Binder design against a putative quinol monooxygenase

The target is a putative quinol monooxygenase from Rheinheimera, possibly one domain of it.

Target sequence: MTKVYVTAELFVQPHCIEEAKLLLSHLATNSVLEDGCESYEILACTTDLNRLSTCELWSDSLAETAHWQTEHVKTTVELLQALLQQPAVVKKYSRVQNSVAAILL

Starting minibinder: SLIDIAIALANAIGALRAMLKNAGGEEAEEIEEQIEMLEEMLEETKERFKRAPEKEEKQSGSKRRNQ

Folding the sequences together gives this model.
Amino acid sequence: MTKVYVTAELFVQPHCIEEAKLLLSHLATNSVLEDGCESYEILACTTDLNRLSTCELWSDSLAETAHWQTEHVKTTVELLQALLQQPAVVKKYSRVQNSVAAILL
Amino acid sequence: SLIDIAIALANAIGALRAMLKNAGGEEAEEIEEQIEMLEEMLEETKERFKRAPEKEEKQSGSKRRNQ
Repeated sequence: MTKVYVTAELFVQPHCIEEAKLLLSHLATNSVLEDGCESYEILACTTDLNRLSTCELWSDSLAETAHWQTEHVKTTVELLQALLQQPAVVKKYSRVQNSVAAILL
Repeated sequence: SLIDIAIALANAIGALRAMLKNAGGEEAEEIEEQIEMLEEMLEETKERFKRAPEKEEKQSGSKRRNQ
């Protein structure tokens, strides 16, 4: 099973930063308890105070898909939309197998 | 605030679902009924939040910029 790395970039309205952080804290606190969640970080950009990010690691795509069906995700996404300047940018990644040239040996 | 209420409801639903994993029979049915009730309350809270014209202001409408 291939691990899934996820980032979400959030562009928050200036008066909504604390509310956005509250929602993201709820999201992270519950997400780390999910089966297959290996990491769930909330990050604040140090040079753009209206920019928040998530950095997530899931054991496989099934775990990441199940994550989207949880109540904490549904609640956070639904309420967060009212706090953003633009839609969140969510990207999903698989790890590039570097330095493991021996895989084919 | 409405966000605080929504978060509390979401957490309660999550806790009940965790209990449901180990429940059976009538206990499971009662837990499912409680979840349904809380989900309705959560949806109402979310709808109130989305209809609010702006987030809460501690200065009671001090945002009368054009006055």

Every structure and outcome here comes from computation, not measurement.

Q: Binder E57, in the second helix, has no lasting contact with the target. What does the swap E57D do?

A: It is predicted to be harmless. The shorter D57 makes no lasting contact either, and the starting sequence remains the working design.

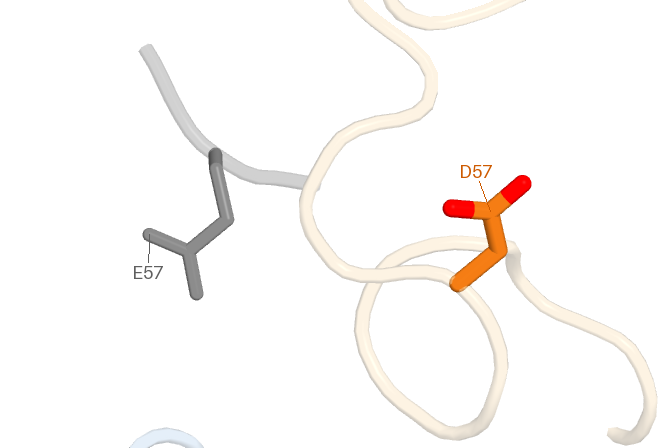
E57D, overlaid, with no target residue nearby; close-ups show old side chains in gray, new ones in orange and target residues in blue. Only one of the repeated predictions is pictured each time, with dashes for its possible hydrogen bonds; the text counts only contacts that most of the models share.

Q: Binder I13 rests against target E71, E43 lies near the similarly charged target E78, and K55 touches target C16 and E19. How does the mutant I13N, E43K, K55T fare?

A: Predicted binding is reduced, and the mutant is dropped. It cannot be placed reliably on the target, so the contacts offer no explanation and no single swap can be blamed.

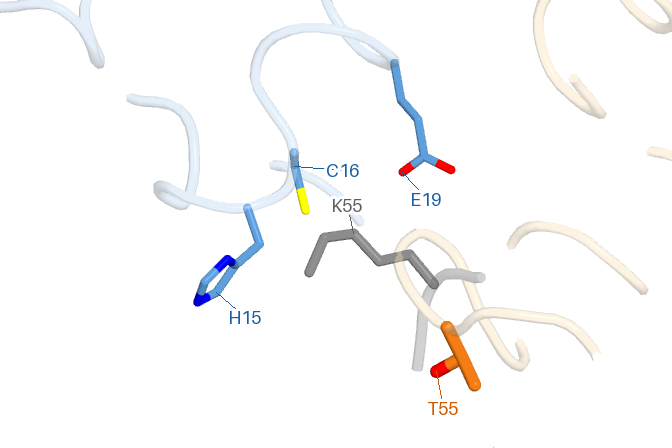
K55T overlaid on the working design's pose, by target H15, C16 and E19.

Q: Binder K46 lies against target T75, E78 and L79 and forms a salt bridge with E78. What happens with K46I?

A: Predicted affinity decreases, so K46 stays. I46 still touches target E78 and L79 but loses T75 and the salt bridge. Those losses may contribute, as may the fit of a branched, uncharged side chain beside an acid.

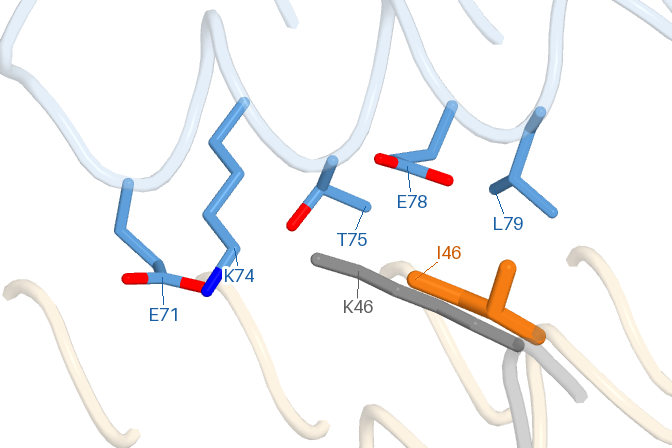
K46I with target T75, E78 and L79.

Q: Binder K63, near the C-terminus, does not engage the target. What about K63V?

A: Predicted binding is unchanged. V63 also stays off the interface, which probably explains why losing the charge matters little. The swap is not kept.

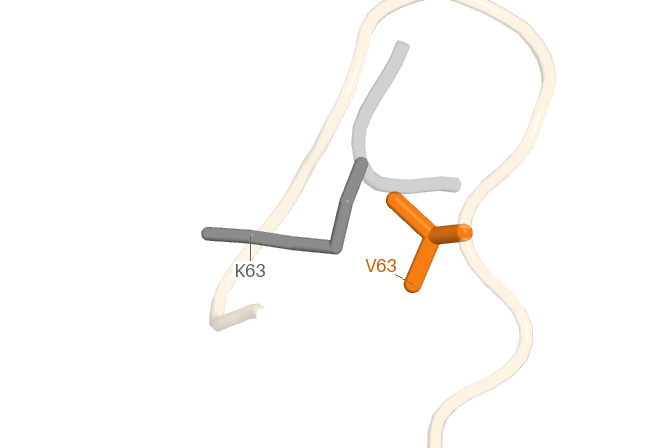
K63V, overlaid, with no target residue close enough to draw.

Q: Binder I7, in the first helix, leans on target H26. What does I7F do?

A: Predicted affinity increases greatly, and this becomes the working design. F7 reaches target L23, H26, H72, T75 and T76. Binder D4 also gains a hydrogen bond to target H26, and binder F49 now touches target E19. The broad aromatic ring probably fills a space between target helices that isoleucine could not span.

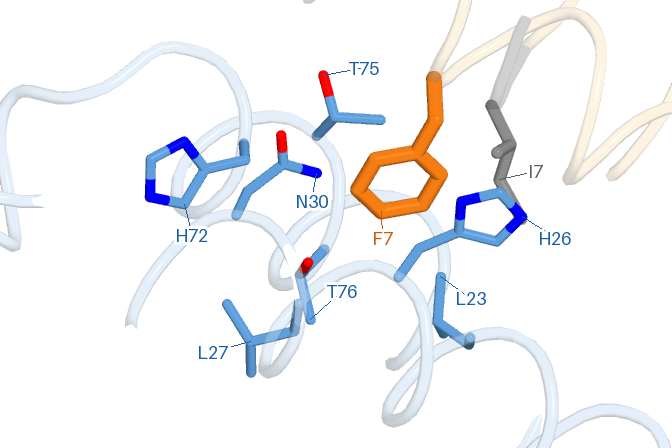
I7F among target L23, H26, H72, T75 and T76.

Q: Binder K46 still pairs with target E78 and touches T75 and L79. How does K46E fare?

A: It is a far poorer predicted binder and is discarded. E46 touches target E78 and L79, but now sets a negative charge beside E78. Repulsion in place of attraction is the likely cost, and small packing shifts at binder F7 and F49 do not make up for it.

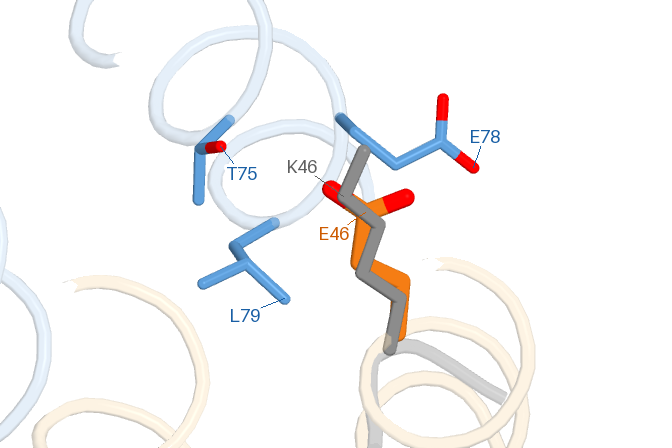
K46E with target T75, E78 and L79.

Q: Binder S60, late in the second helix, has no stable target contact. What happens with S60R?

A: The swap is predicted to be harmless and is not adopted. Despite its length, R60 finds no steady partner in this design.

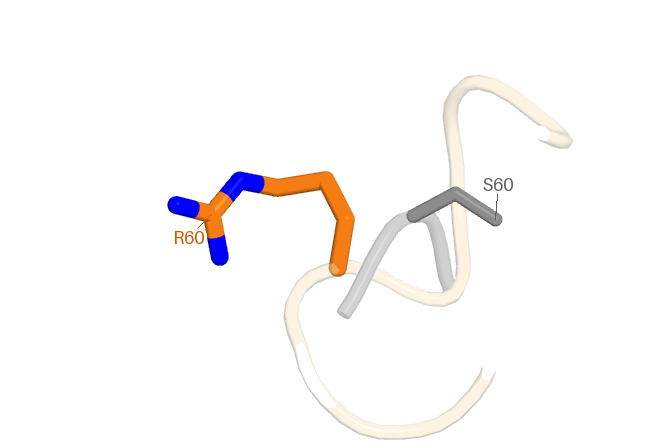
S60R, with no target residue close enough to draw.

Q: Binder A10 touches target E71, L42 grazes target T75, and K46 bridges to target E78. What do A10W, L42G and K46H do together?

A: Predicted binding is sharply reduced, no dependable binding arrangement emerges, and the mutant is dropped. Tryptophan may crowd the interface, glycine may loosen the helix, and histidine is a weak substitute for lysine's charge, but these effects cannot be separated.

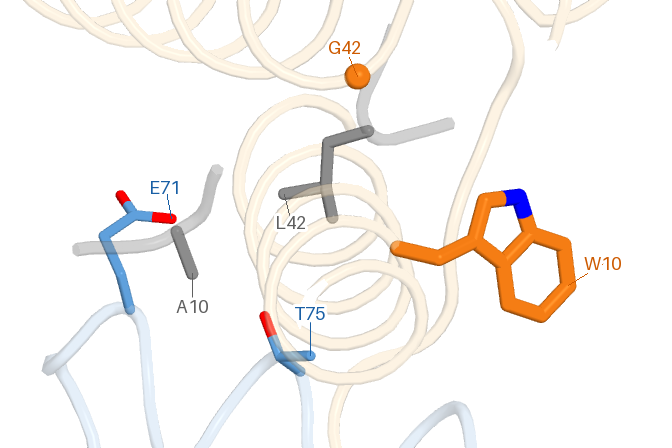
A10W and L42G overlaid on the working design's pose, by target E71 and T75.

Q: Binder E43 sits near target E78, while K55 and K58 currently have no lasting contacts. How does E43K, K55H, K58Y fare?

A: Predicted binding is essentially unchanged, and the working design stands. K43 removes a like-charge pairing but finds no partner. H55 hydrogen-bonds to target E19 and touches L83, while Y58 lies against target Q13 and H15. The contacts do not explain why these additions bring no gain.

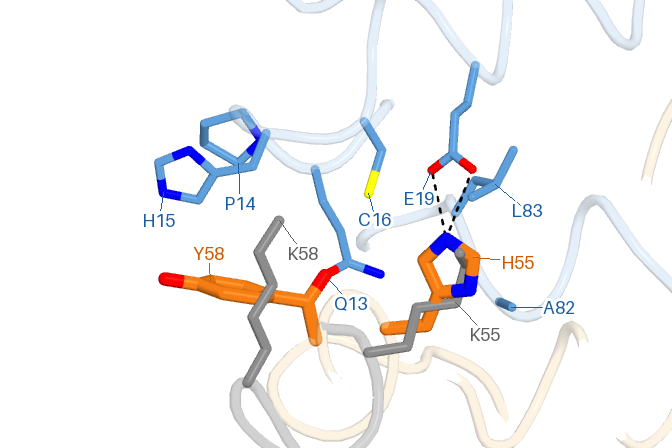
K55H and K58Y with target Q13, H15, E19 and L83.

Q: Binder F7 nestles among target L23, H26, H72, T75 and T76, while E43 and K46 lie by target E78. What about F7S, E43R, K46L?

A: The set is predicted to be very harmful and is discarded. Its position on the target is uncertain. Losing both the aromatic ring and the lysine's salt bridge is a plausible cause, though neither is tested alone here.

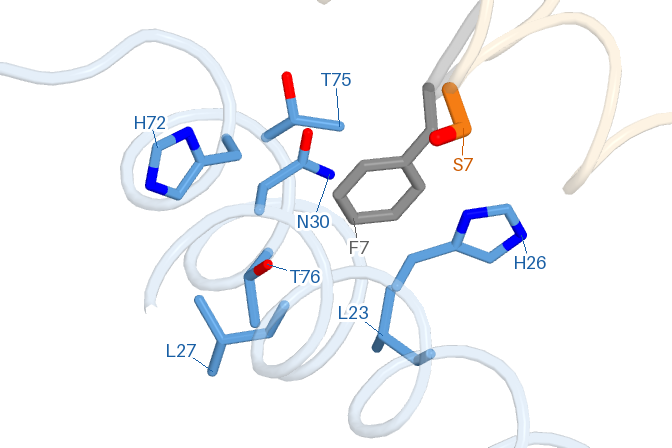
F7S overlaid on the working design's pose, among target L23, H26, H72, T75 and T76.

Q: Binder L9, E39 and P53 all lack steady target contacts. What do L9Y, E39K and P53K do?

A: Predicted binding is improved, and all three swaps enter the working design. K53 forms a salt bridge with target E19 and lies along A82 and L83, while binder F49 lets go of E19. Y9 and K39 stay off the interface. Lysine suits a spot where an acid borders nonpolar residues, and removing proline may steady the helix, but P53K cannot be credited alone.

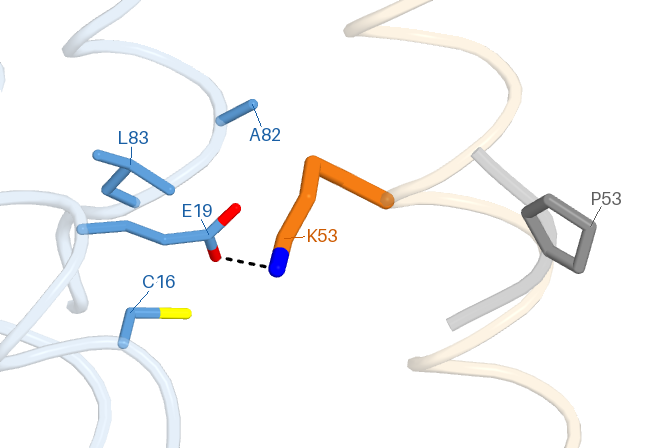
P53K, overlaid, with target C16, E19, A82 and L83.

Q: Binder G14, in the first helix, makes no lasting target contact. What happens with G14N?

A: Predicted affinity stays about level, so G14 remains. N14 does hydrogen-bond to target H72, but such a bond may do little more than replace one to water.

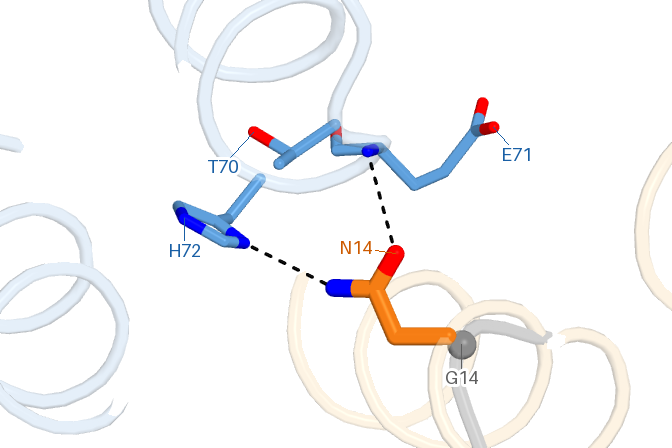
G14N with target T70, E71 and H72.

Q: Binder S60 still has no target partner. What does S60R do in the present working design?

A: Predicted binding is again unchanged, and the swap is left out. This time R60 rests on target H15 and hydrogen-bonds to it. A flexible side chain at the rim may gain too little from this to matter.

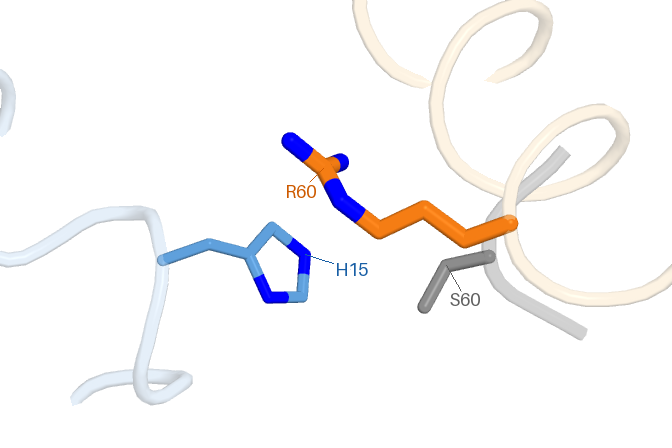
S60R with target H15.

Q: Binder L42 only brushes target E71 and T75. How does L42F fare?

A: It is a much poorer predicted binder, so L42 stays. F42 merely skims target E78. Meanwhile, binder F7 loses target T76, binder N11 loses its hydrogen bond to target N30, and binder K46 loses target T75. With both binder helices affected, the ring probably disturbs how they sit on the target.

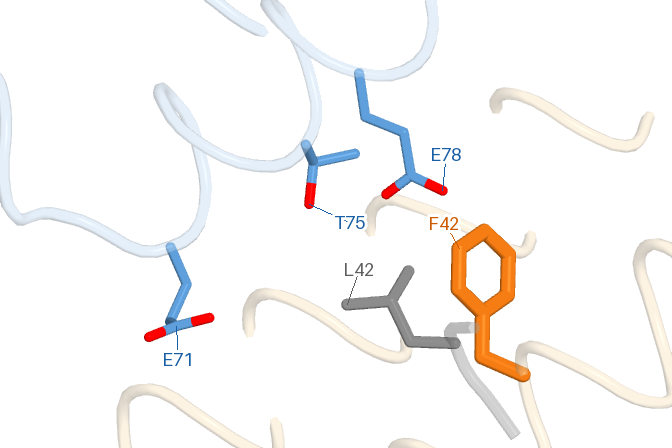
L42F with target E71, T75 and E78.

Q: Binder D4 hydrogen-bonds to target H26, K46 bridges to target E78, and K53 bridges to target E19. What about D4E, K46A, K53M?

A: Together they are predicted to be harmless, and they are not carried forward. E4 touches target H26 without the hydrogen bond, A46 touches only target E78, and M53 spreads over target C16, E19, A82 and L83. Binder K50 gains a hydrogen bond to target Q81. These gains may offset the lost salt bridges, or alanine may simply fit better than the other replacements at 46. Either way, K46 is not indispensable in every setting.

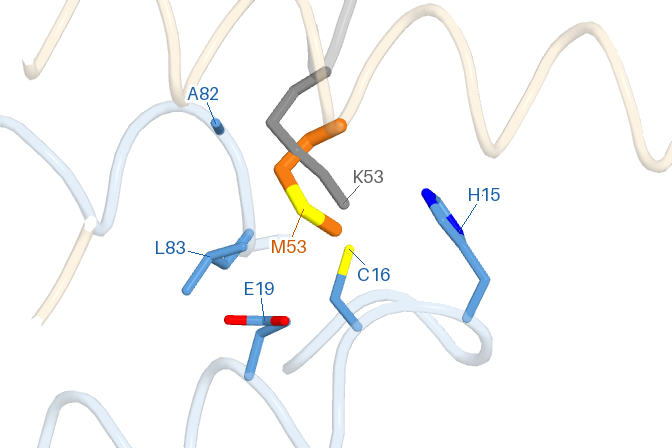
K53M with target C16, E19, A82 and L83.

Q: Binder A10 touches target E71, E57 grazes target Q13, and S60 has no partner. What do A10V, E57D and S60R do together?

A: The set is predicted to be helpful and joins the working design. V10 reaches target E71, H72 and T75, D57 brushes target Q13 and H15, and R60 hydrogen-bonds to H15. Binder L42 settles against target E71, while binder I13 leaves E71 and F7 leaves target T76. Since E57D and S60R were each neutral alone, a snugger fit by valine is the likeliest reason, though A10V is not isolated.

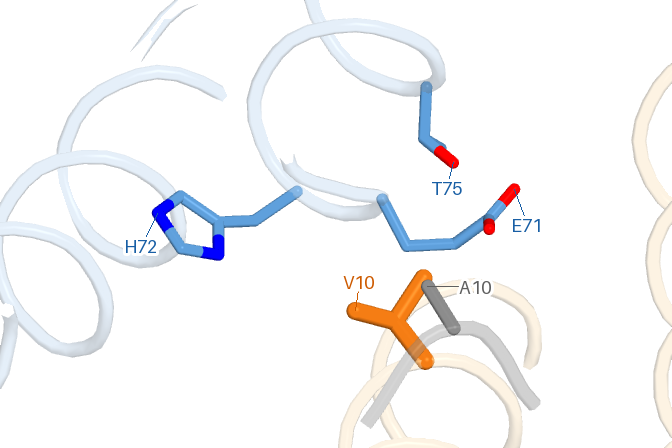
A10V with target E71, H72 and T75.

Q: Binder I3 lies on target E19, L22 and L23, K46 pairs with target E78, and F49 covers target L79 and L83. How does I3L, K46L, F49I fare?

A: Predicted affinity decreases steeply, and the mutant is dropped. No trustworthy complex emerges to show why. All the new side chains are hydrophobic, which suggests that shape or charge matters too.

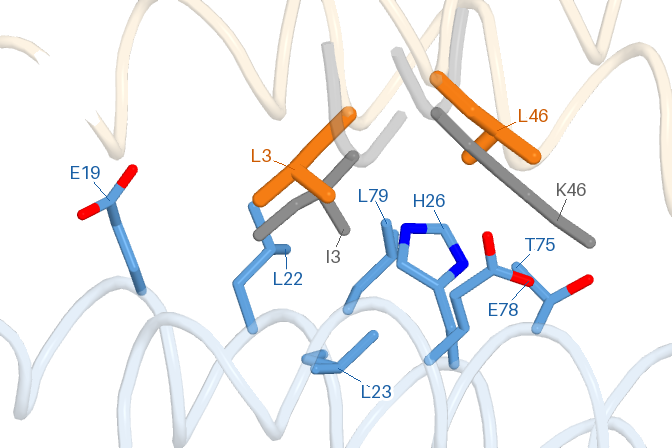
I3L and K46L overlaid on the working design's pose, by target E19, L22, L23, T75, E78 and L79.

Q: Binder V10 meets target E71, H72 and T75, R17 forms a salt bridge with E71, and R60 bonds to target H15. What happens with V10F, R17H, R60Y?

A: Predicted binding is greatly reduced, and the working design stands. F10 trades target T75 for N30, H17 loses the salt bridge, and Y60 touches target H15 without a hydrogen bond. Binder N11 loses its bond to target N30, and binder L42 slips off target E71. Crowding at 10 and the lost charge at 17 could both contribute.

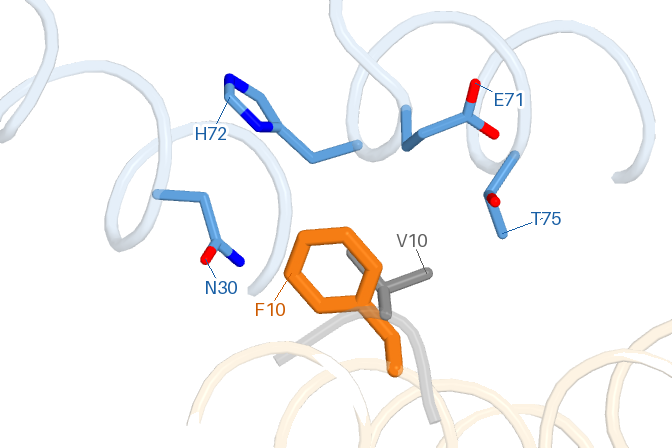
V10F with target N30, E71, H72 and T75.

Q: Binder I3 touches target E19, L22 and L23, F7 touches target L23, H26, H72 and T75, and F49 touches target L79 and L83. What do I3L, F7S and F49E do?

A: They are predicted to be severely harmful and are discarded. The mutant has no reliable placement. Exchanging both aromatic rings for polar side chains probably strips away much of the nonpolar interface, though each swap's share is unknown.

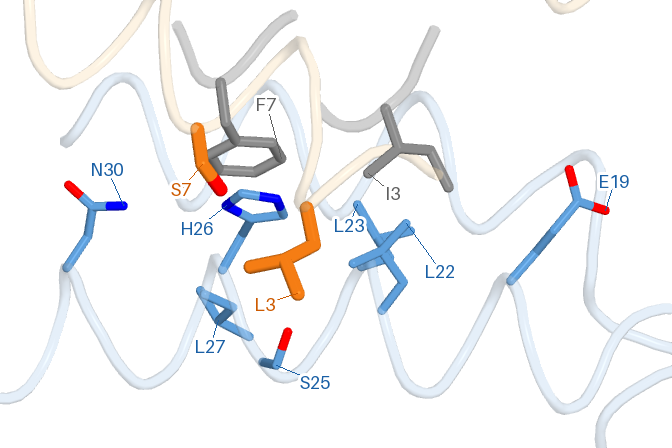
F7S and I3L overlaid on the working design's pose, by target E19, L22, L23 and H26.

The best design carries I7F, L9Y, A10V, E39K, P53K, E57D and S60R. It is a far better predicted binder than the start, with a confidently modelled interface.

Final sequence: SLIDIAFAYVNAIGALRAMLKNAGGEEAEEIEEQIEMLKEMLEETKERFKRAKEKEDKQRGSKRRNQ

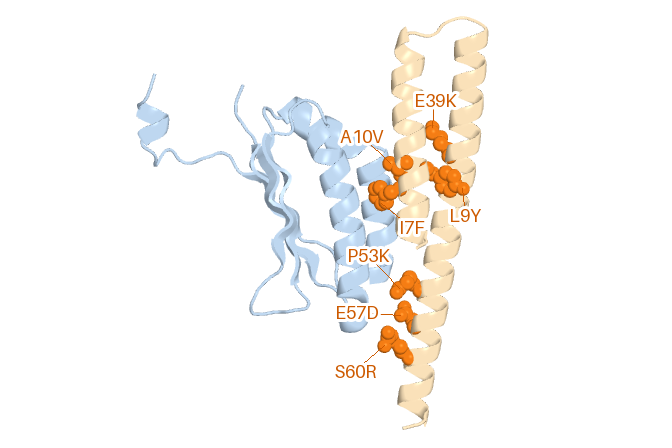
The final complex, with the target in pale blue, the binder in pale orange and changed side chains as orange spheres.

For this target, the predictions favor a nonpolar center with positive charges around it. The clearest preference is phenylalanine at binder position 7, against target L23, H26, H72 and T75. Beside it, they favor a modest side chain such as valine at 10, and leucine at 42. Binder I3, on target L22 and L23, and F49, on target L79 and L83, complete the center, though neither is tested alone.

Around that center, binder R17 pairs with target E71, K46 and K50 with target E78, and K53 with target E19, although the lysines at 46 and 53 prove replaceable in one combination. Binder D4 and N11 supply hydrogen bonds to target H26 and N30.

The predictions disfavor glutamate or isoleucine at binder position 46 and phenylalanine at 42. Less certainly, since these come only in combinations, they disfavor large rings at 10 and polar side chains at 7 or 49. Extra peripheral hydrogen bonds, as from binder positions 14 and 60, bring no predicted gain on their own.